A nanobody against a TACK group dTDP-4-dehydrorhamnose 3,5-epimerase

This site on dTDP-4-dehydrorhamnose 3,5-epimerase from the TACK group poses a mixed chemical problem. Its strands and loops expose aromatic rings and prolines beside polar groups, so a binder must cover greasy surface while making up for hydrogen bonds lost to water.

Target: MIFTETPLKDVFVIEIKKLTDERGFFARSWDKKIFEQNKLNSNLVQCNISFNAKKGTIRGMHFQKAPHEESKLVRCVKGSVYEVAVDLRVDSKTYLQWFGITLSSENLKMLYVPEGFALGFQTLEDNTELFYQMSHEYVPQSSNGIRWNDPKLNICWPLTPTIISEKDKQLQFVK

Starting nanobody: EVQLVESGGGLVQAGGSLRLSCVASGIALNDGVMAWYRQPPGNERDWVATIVLEKSSYADSVKGRFTVSRDNAKNTLYLQMNSLEPEDTATYYCWDEVDLIWGQGTLVTVSS

A model of the two together, with the target as the first chain:
Amino acid sequence: MIFTETPLKDVFVIEIKKLTDERGFFARSWDKKIFEQNKLNSNLVQCNISFNAKKGTIRGMHFQKAPHEESKLVRCVKGSVYEVAVDLRVDSKTYLQWFGITLSSENLKMLYVPEGFALGFQTLEDNTELFYQMSHEYVPQSSNGIRWNDPKLNICWPLTPTIISEKDKQLQFVK
Amino acid sequence: EVQLVESGGGLVQAGGSLRLSCVASGIALNDGVMAWYRQPPGNERDWVATIVLEKSSYADSVKGRFTVSRDNAKNTLYLQMNSLEPEDTATYYCWDEVDLIWGQGTLVTVSS
Repeated sequence: MIFTETPLKDVFVIEIKKLTDERGFFARSWDKKIFEQNKLNSNLVQCNISFNAKKGTIRGMHFQKAPHEESKLVRCVKGSVYEVAVDLRVDSKTYLQWFGITLSSENLKMLYVPEGFALGFQTLEDNTELFYQMSHEYVPQSSNGIRWNDPKLNICWPLTPTIISEKDKQLQFVK
Repeated sequence: EVQLVESGGGLVQAGGSLRLSCVASGIALNDGVMAWYRQPPGNERDWVATIVLEKSSYADSVKGRFTVSRDNAKNTLYLQMNSLEPEDTATYYCWDEVDLIWGQGTLVTVSS
């Protein structure tokens, strides 16, 4: 595994190592000891599947409030997404900056996002499926978010949005 | 080897214009995600502009004055900077999301 810090502090792109033969490849997509060695949160509590039928679908920007903050490790298992993180840590040197990356079944890249970030994505293909791991369980009372089109953030979405839930359309702007 | 090389920086008076270039070698840029960041003297690196496919977005401090573009045939990312202000003084870096690399930077100094 190769860990590359992004322009956002403590956010990493993780690239896998393929062992390839005539059948295809094998790769380790997560290893607790390797995450500990790289000082990433290795507490695996829940894993989720997000299936999205339509290209241009946006979900986000989501986070959980204290004391139920989570880190996330995200990969695309089918299709392609533009995955975006926003730094919400008020004392961070990258506070209110955002970073986006294309995750796909072809590039096999993963995004690690620590506690204190909002996370969202836009699908780049129909029938796109994400798999993501969380360091804390989902707690509905702590669920929160910021709007995908917040004018203070100016997130550059690659496509015109096609589907956004009413809940996500009504999320607050960052003050 | 994969490299990003910025150029076009220099000394310019307030109100002036510069065009920065970022030439990629060892890779093809294609329509991947590219961005410009800047680091003012003694400060942290700040986001300036991003181009994703045909879409672009800008930090509020540069919106309306700066334009990001690219020429895939020349493997080059551009930043056109107009109406420069002393606050725009910084080292400007290009970032390539696909290869996860920074350029070495080009210094822009805007005098009052």

Every structure and binding effect here is computed rather than measured. Numbering runs sequentially along each chain, without an antibody scheme, and residues are the nanobody's unless labelled as the target's. Each variant is made from the parent sequence, the best design so far.

1. In a word, the prediction for L53Q+E97Q is worse. In CDR2, L53 rests against target P158, which glutamine only grazes. In CDR3, Q97 contacts target F99 and I101 but loses glutamate's hydrogen bonds to the backbone of target I101 and T102. These losses may outweigh a new bond from K55 to the backbone of target W157.

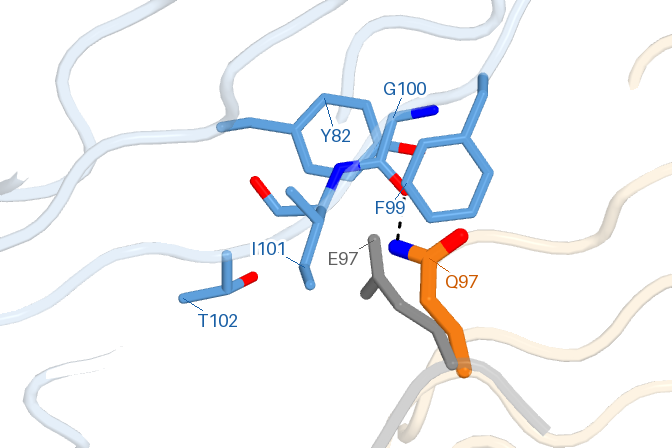
E97Q is shown with the old side chain gray, the new one orange, and target Y82, F99, G100, I101 and T102 blue. These views use one predicted model apiece and draw its polar contacts as dashes; the text follows the consensus of the predictions, so the two can differ.

2. Next to the parent sequence, K55H+L100A is predicted to bind far worse. K55 lies against target P158, and framework L100 covers target T4 and V13. Alanine would cover less of that strand surface, but the variant has no reliable pose, and either replacement could be responsible.

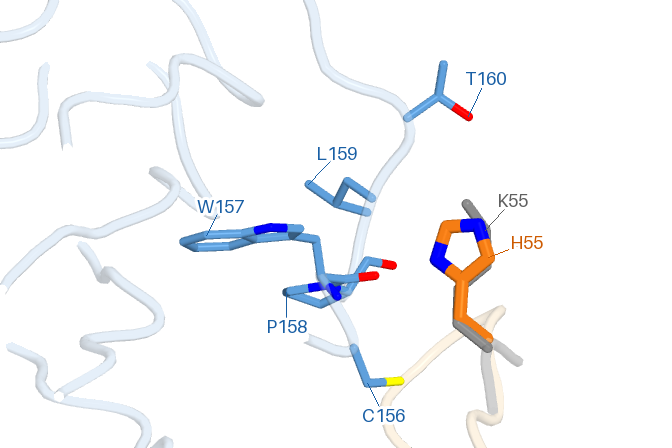
K55H is shown with target C156 through T160.

3. T50V+L100I goes down as strongly affinity-reducing in the prediction. Valine removes a hydroxyl where T50 meets target W98 and C156, while isoleucine moves a branch beside target T4 and V13. The variant's placement is uncertain, and the old contacts do not explain so large a loss.

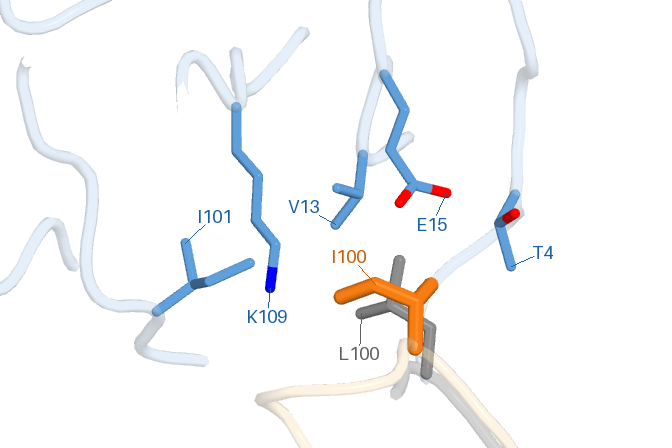
L100I is shown with target T4, V13, E15, I101 and K109.

4. With L53A+S57I, modelled binding is greatly diminished. Alanine shortens the side chain touching target P158, and isoleucine removes the hydroxyl that bonds S57 to the backbone of target N154. Both could matter, though no dependable complex emerges to show how.

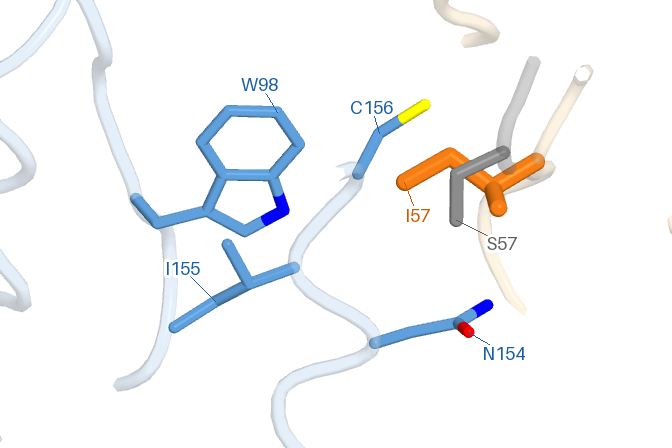
S57I is shown with target W98, N154, I155 and C156.

5. I would sum up the prediction for S57Y as far worse. Serine fits against target C156 while bonding to the backbone of target N154. The variant cannot be placed with confidence, but I suspect that the ring is too bulky and carries its hydroxyl too far out.

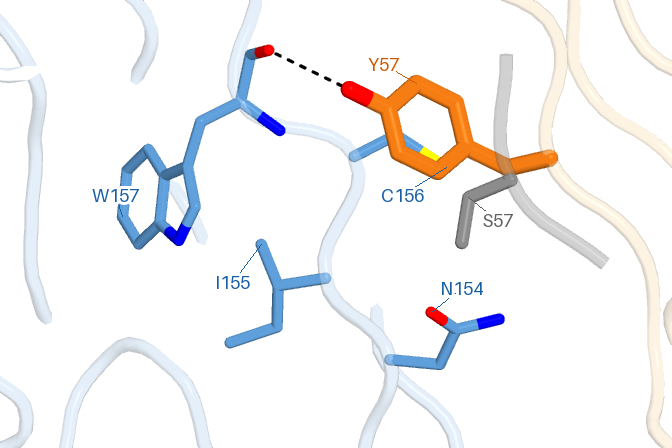
S57Y is shown with target N154 through W157.

6. Compared with the parent sequence, E97L is expected to bind much more weakly. Leucine cannot reproduce glutamate's hydrogen bonds to the backbone of target I101 and T102. This strand probably needs a polar partner, although the variant's own geometry is unresolved.

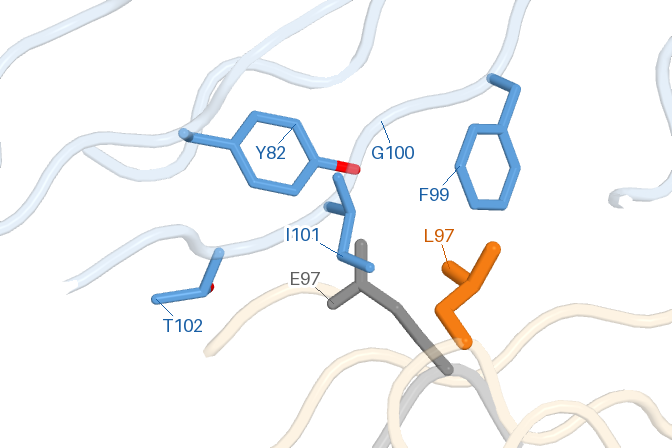
E97L is laid onto the earlier design's pose, beside target Y82 and F99 through T102.

7. The computed verdict on T50D is sharply affinity-reducing. Threonine sits against target W98 and C156, where a carboxylate would presumably pay heavily for shedding water. No trustworthy pose is available to check this.

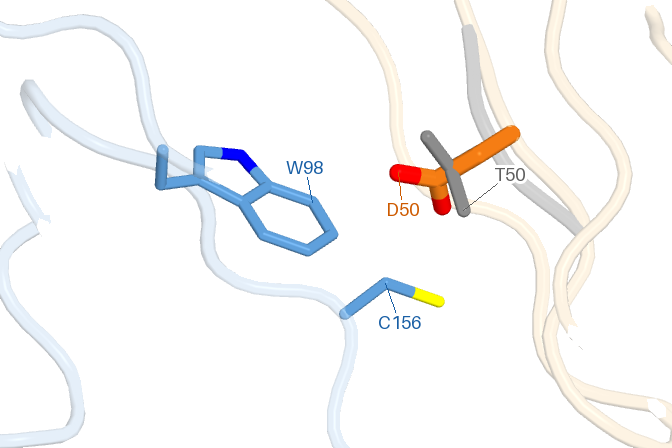
T50D is laid onto the earlier design's pose, beside target W98 and C156.

8. With V33P+L53M, predicted binding is enhanced. P33 in CDR1 keeps valine's contact with target Y82, and M53 keeps leucine's with target P158, so the contacts do not explain the gain. Proline may stiffen its loop, or flexible methionine may fit more closely. Both enter the parent sequence.

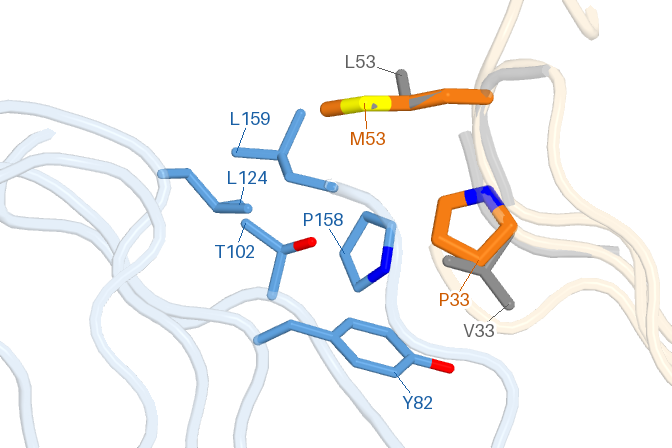
V33P and L53M are shown with target Y82, T102, L124, P158 and L159.

9. In short, V98Y+L100D is predicted to be far worse. V98 bonds to target K109 through its own backbone, which tyrosine could in principle preserve. Aspartate brings charge to where leucine covers target T4 and V13, a plausible penalty, but the pose is unreliable and the two effects cannot be separated.

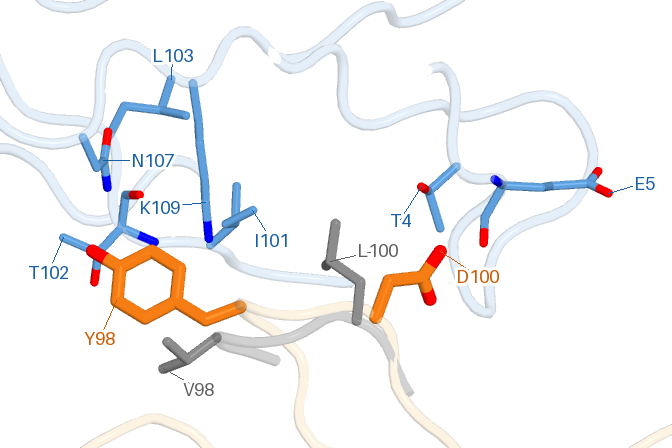
V98Y and L100D are laid onto the earlier design's pose, with target residues including T4, I101, T102 and K109.

10. Against the parent sequence, Y58W+W95Y binds far worse in the model. Y58 bonds through its backbone to target N154, while W95 spans target P7 and F99. Tyrosine's smaller ring might bridge them poorly, or the extra bulk at 58 might interfere; the complex is too uncertain to say.

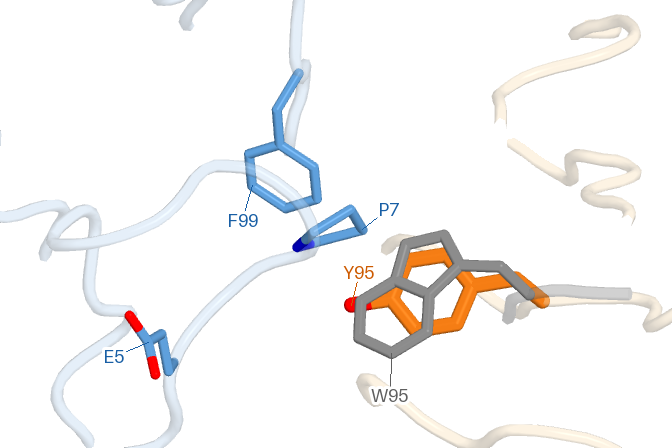
W95Y is shown with target E5, P7 and F99.

11. K55Y is computed to be strongly affinity-reducing. Lysine lays its flexible chain against target P158. Aromatic rings often suit proline, yet this variant finds no convincing pose, perhaps because a rigid ring cannot follow the same path.

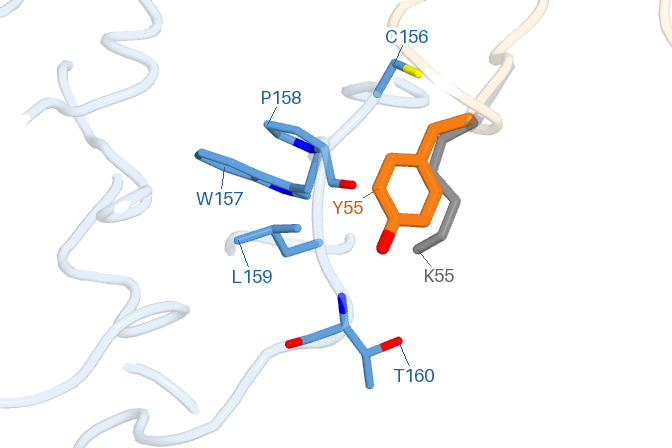
K55Y is laid onto the earlier design's pose, beside target C156 through T160.

12. Here the pair is S57Q+E97L, and expected binding falls steeply. S57 bonds to the backbone of target N154, and in the current parent sequence E97 bonds to target Y82. The new contacts cannot be assigned, but leucine's side chain cannot make that bond, and its earlier result suggests it could account for the loss.

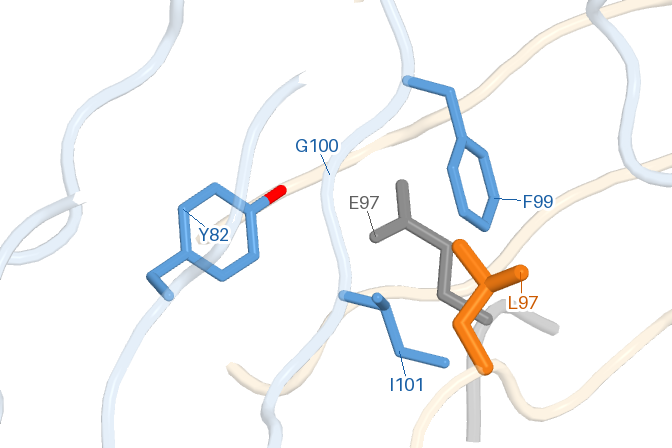
E97L is shown with target Y82, F99, G100 and I101.

13. My summary of the prediction for S57D+L100I is far worse. Aspartate puts a charge in place of the hydroxyl at the backbone of target N154, and isoleucine reshapes the side chain facing target T4 and V13. With no secure pose, neither can be singled out.

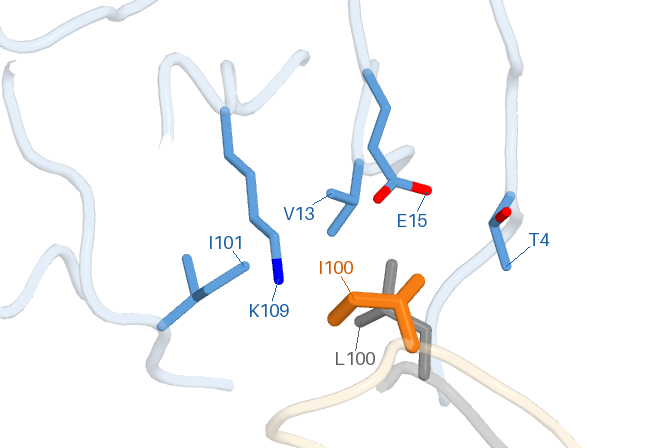
L100I is shown with target T4, V13, E15, I101 and K109.

14. Beside the parent sequence, S56D+L100V is predicted to bind far more weakly. S56 only brushes target C156, whereas L100 sits against target T4 and V13. Valine may fall short of that patch, though the added charge could also contribute, and the binding geometry is unsettled.

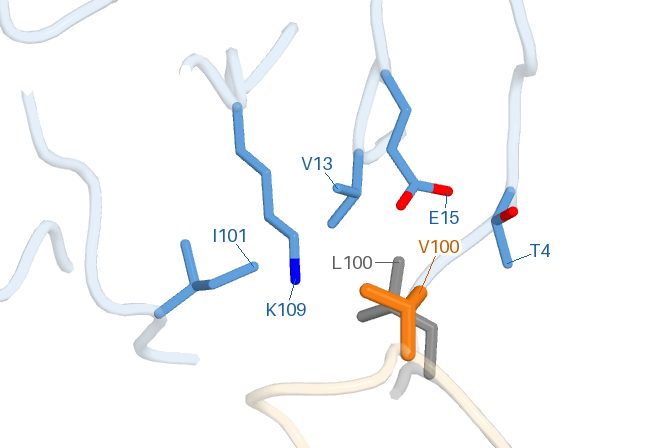
L100V is shown with target T4, V13, E15, I101 and K109.

15. S56T+V98D comes out as affinity-enhancing in the prediction. T56, like serine, scarcely reaches target C156. D98 keeps its backbone bond to target K109 and now lies against target T102, hydrogen bonding to both its backbone and its side chain. Elsewhere, K55 gains contact with target W157 and W47 loses a backbone bond to target Q97. Aspartate seems the likelier contributor, but it is not tested alone. Both replacements are carried forward.

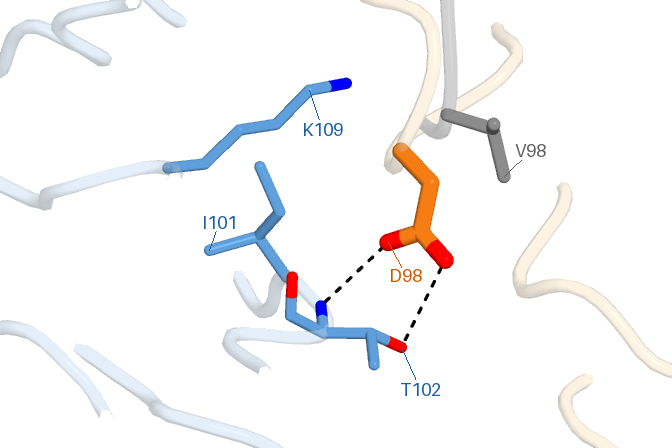
V98D is shown with target I101, T102 and K109.

16. With S57W+W95V, modelled binding is greatly diminished. Tryptophan puts a large ring where serine bonds to the backbone of target N154, and valine removes the ring covering target P7 and F99. Crowding and lost packing are both plausible, but no credible complex shows them.

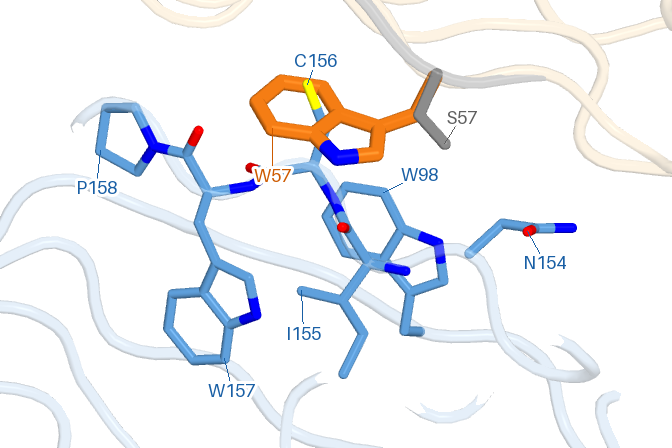
S57W is laid onto the earlier design's pose, beside target W98 and N154 through P158.

17. In a word, E97S is predicted to be better. Glutamate's bond to target Y82 gives way to serine's contact with target F99 and a hydrogen bond to the backbone of target G100. W47 regains its backbone bond to target Q97, while D98 loses its packing against target T102. A short hydroxyl side chain seems to suit this strand, offering a bond that leucine cannot make and glutamine does not. S97 joins the parent sequence.

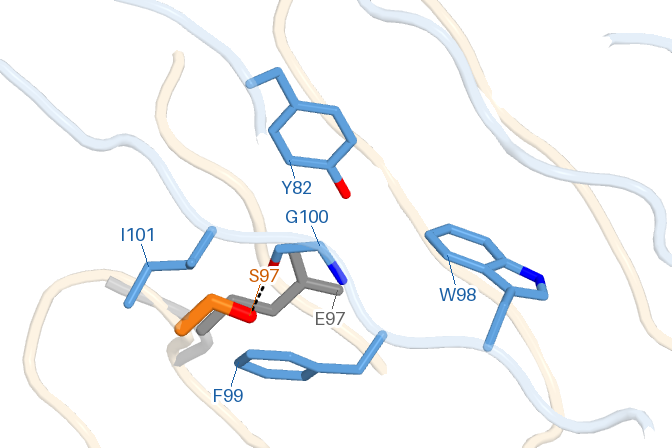
E97S is shown with target Y82 and W98 through I101.

18. Next to the parent sequence, M53V+S57H is expected to bind far worse. M53 by now touches target L124, P158 and L159, of which valine keeps only P158. H57 bonds to the backbone of target I155 instead of N154. W47 and D60 lose their contacts with target N154, and W47 its bond to target Q97, though V52 picks up target Y82. Either reduced coverage or a disturbed polar network could explain the result.

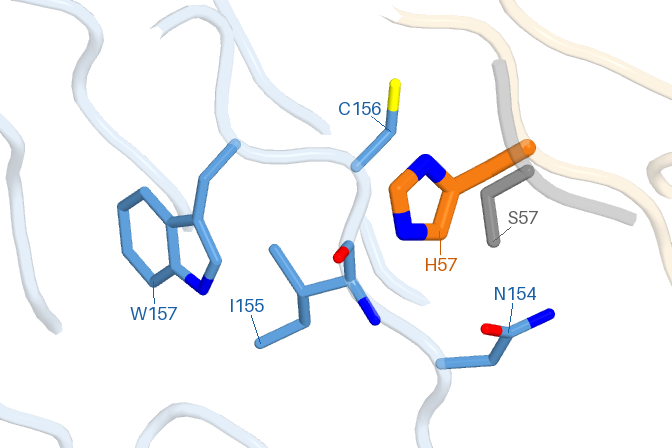
S57H is shown with target N154 through W157.

The best design overall is variant 17, carrying V33P+L53M+S56T+E97S+V98D. It is predicted to bind far better than the start, and its interface is modelled with confidence.

Final nanobody: EVQLVESGGGLVQAGGSLRLSCVASGIALNDGPMAWYRQPPGNERDWVATIVMEKTSYADSVKGRFTVSRDNAKNTLYLQMNSLEPEDTATYYCWDSDDLIWGQGTLVTVSS

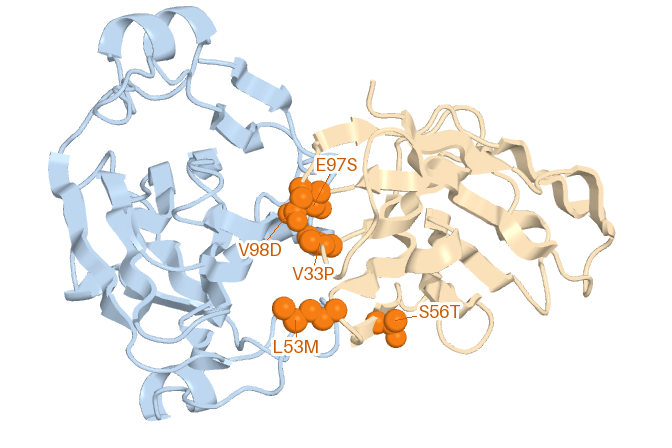
The whole final complex is shown with the target pale blue, the binder pale orange, and side chains that differ from the start as orange spheres.

The predictions favor nonpolar cover combined with short polar side chains that reach the target's backbone. The cover comes from P33 on target Y82, T50 on target W98 and C156, V52, M53 and K55 around target P158, W95 on target P7 and F99, and L100 on target T4 and V13. Framework Y37, W47 and W102 add packing, and E44 forms a salt bridge with target K93, but these four are untested.

For the polar contacts, the predictions favor serine at 57, which joins Y58, D60 and K63 around target N154, and serine at 97 and aspartate at 98, facing target G100 and T102 respectively. Single replacements argue against aspartate at 50, tyrosine at 55 or 57, and leucine at 97. Keeping W95 and L100, and avoiding other side chains larger than serine at 57, also looks prudent, though that evidence comes from paired replacements.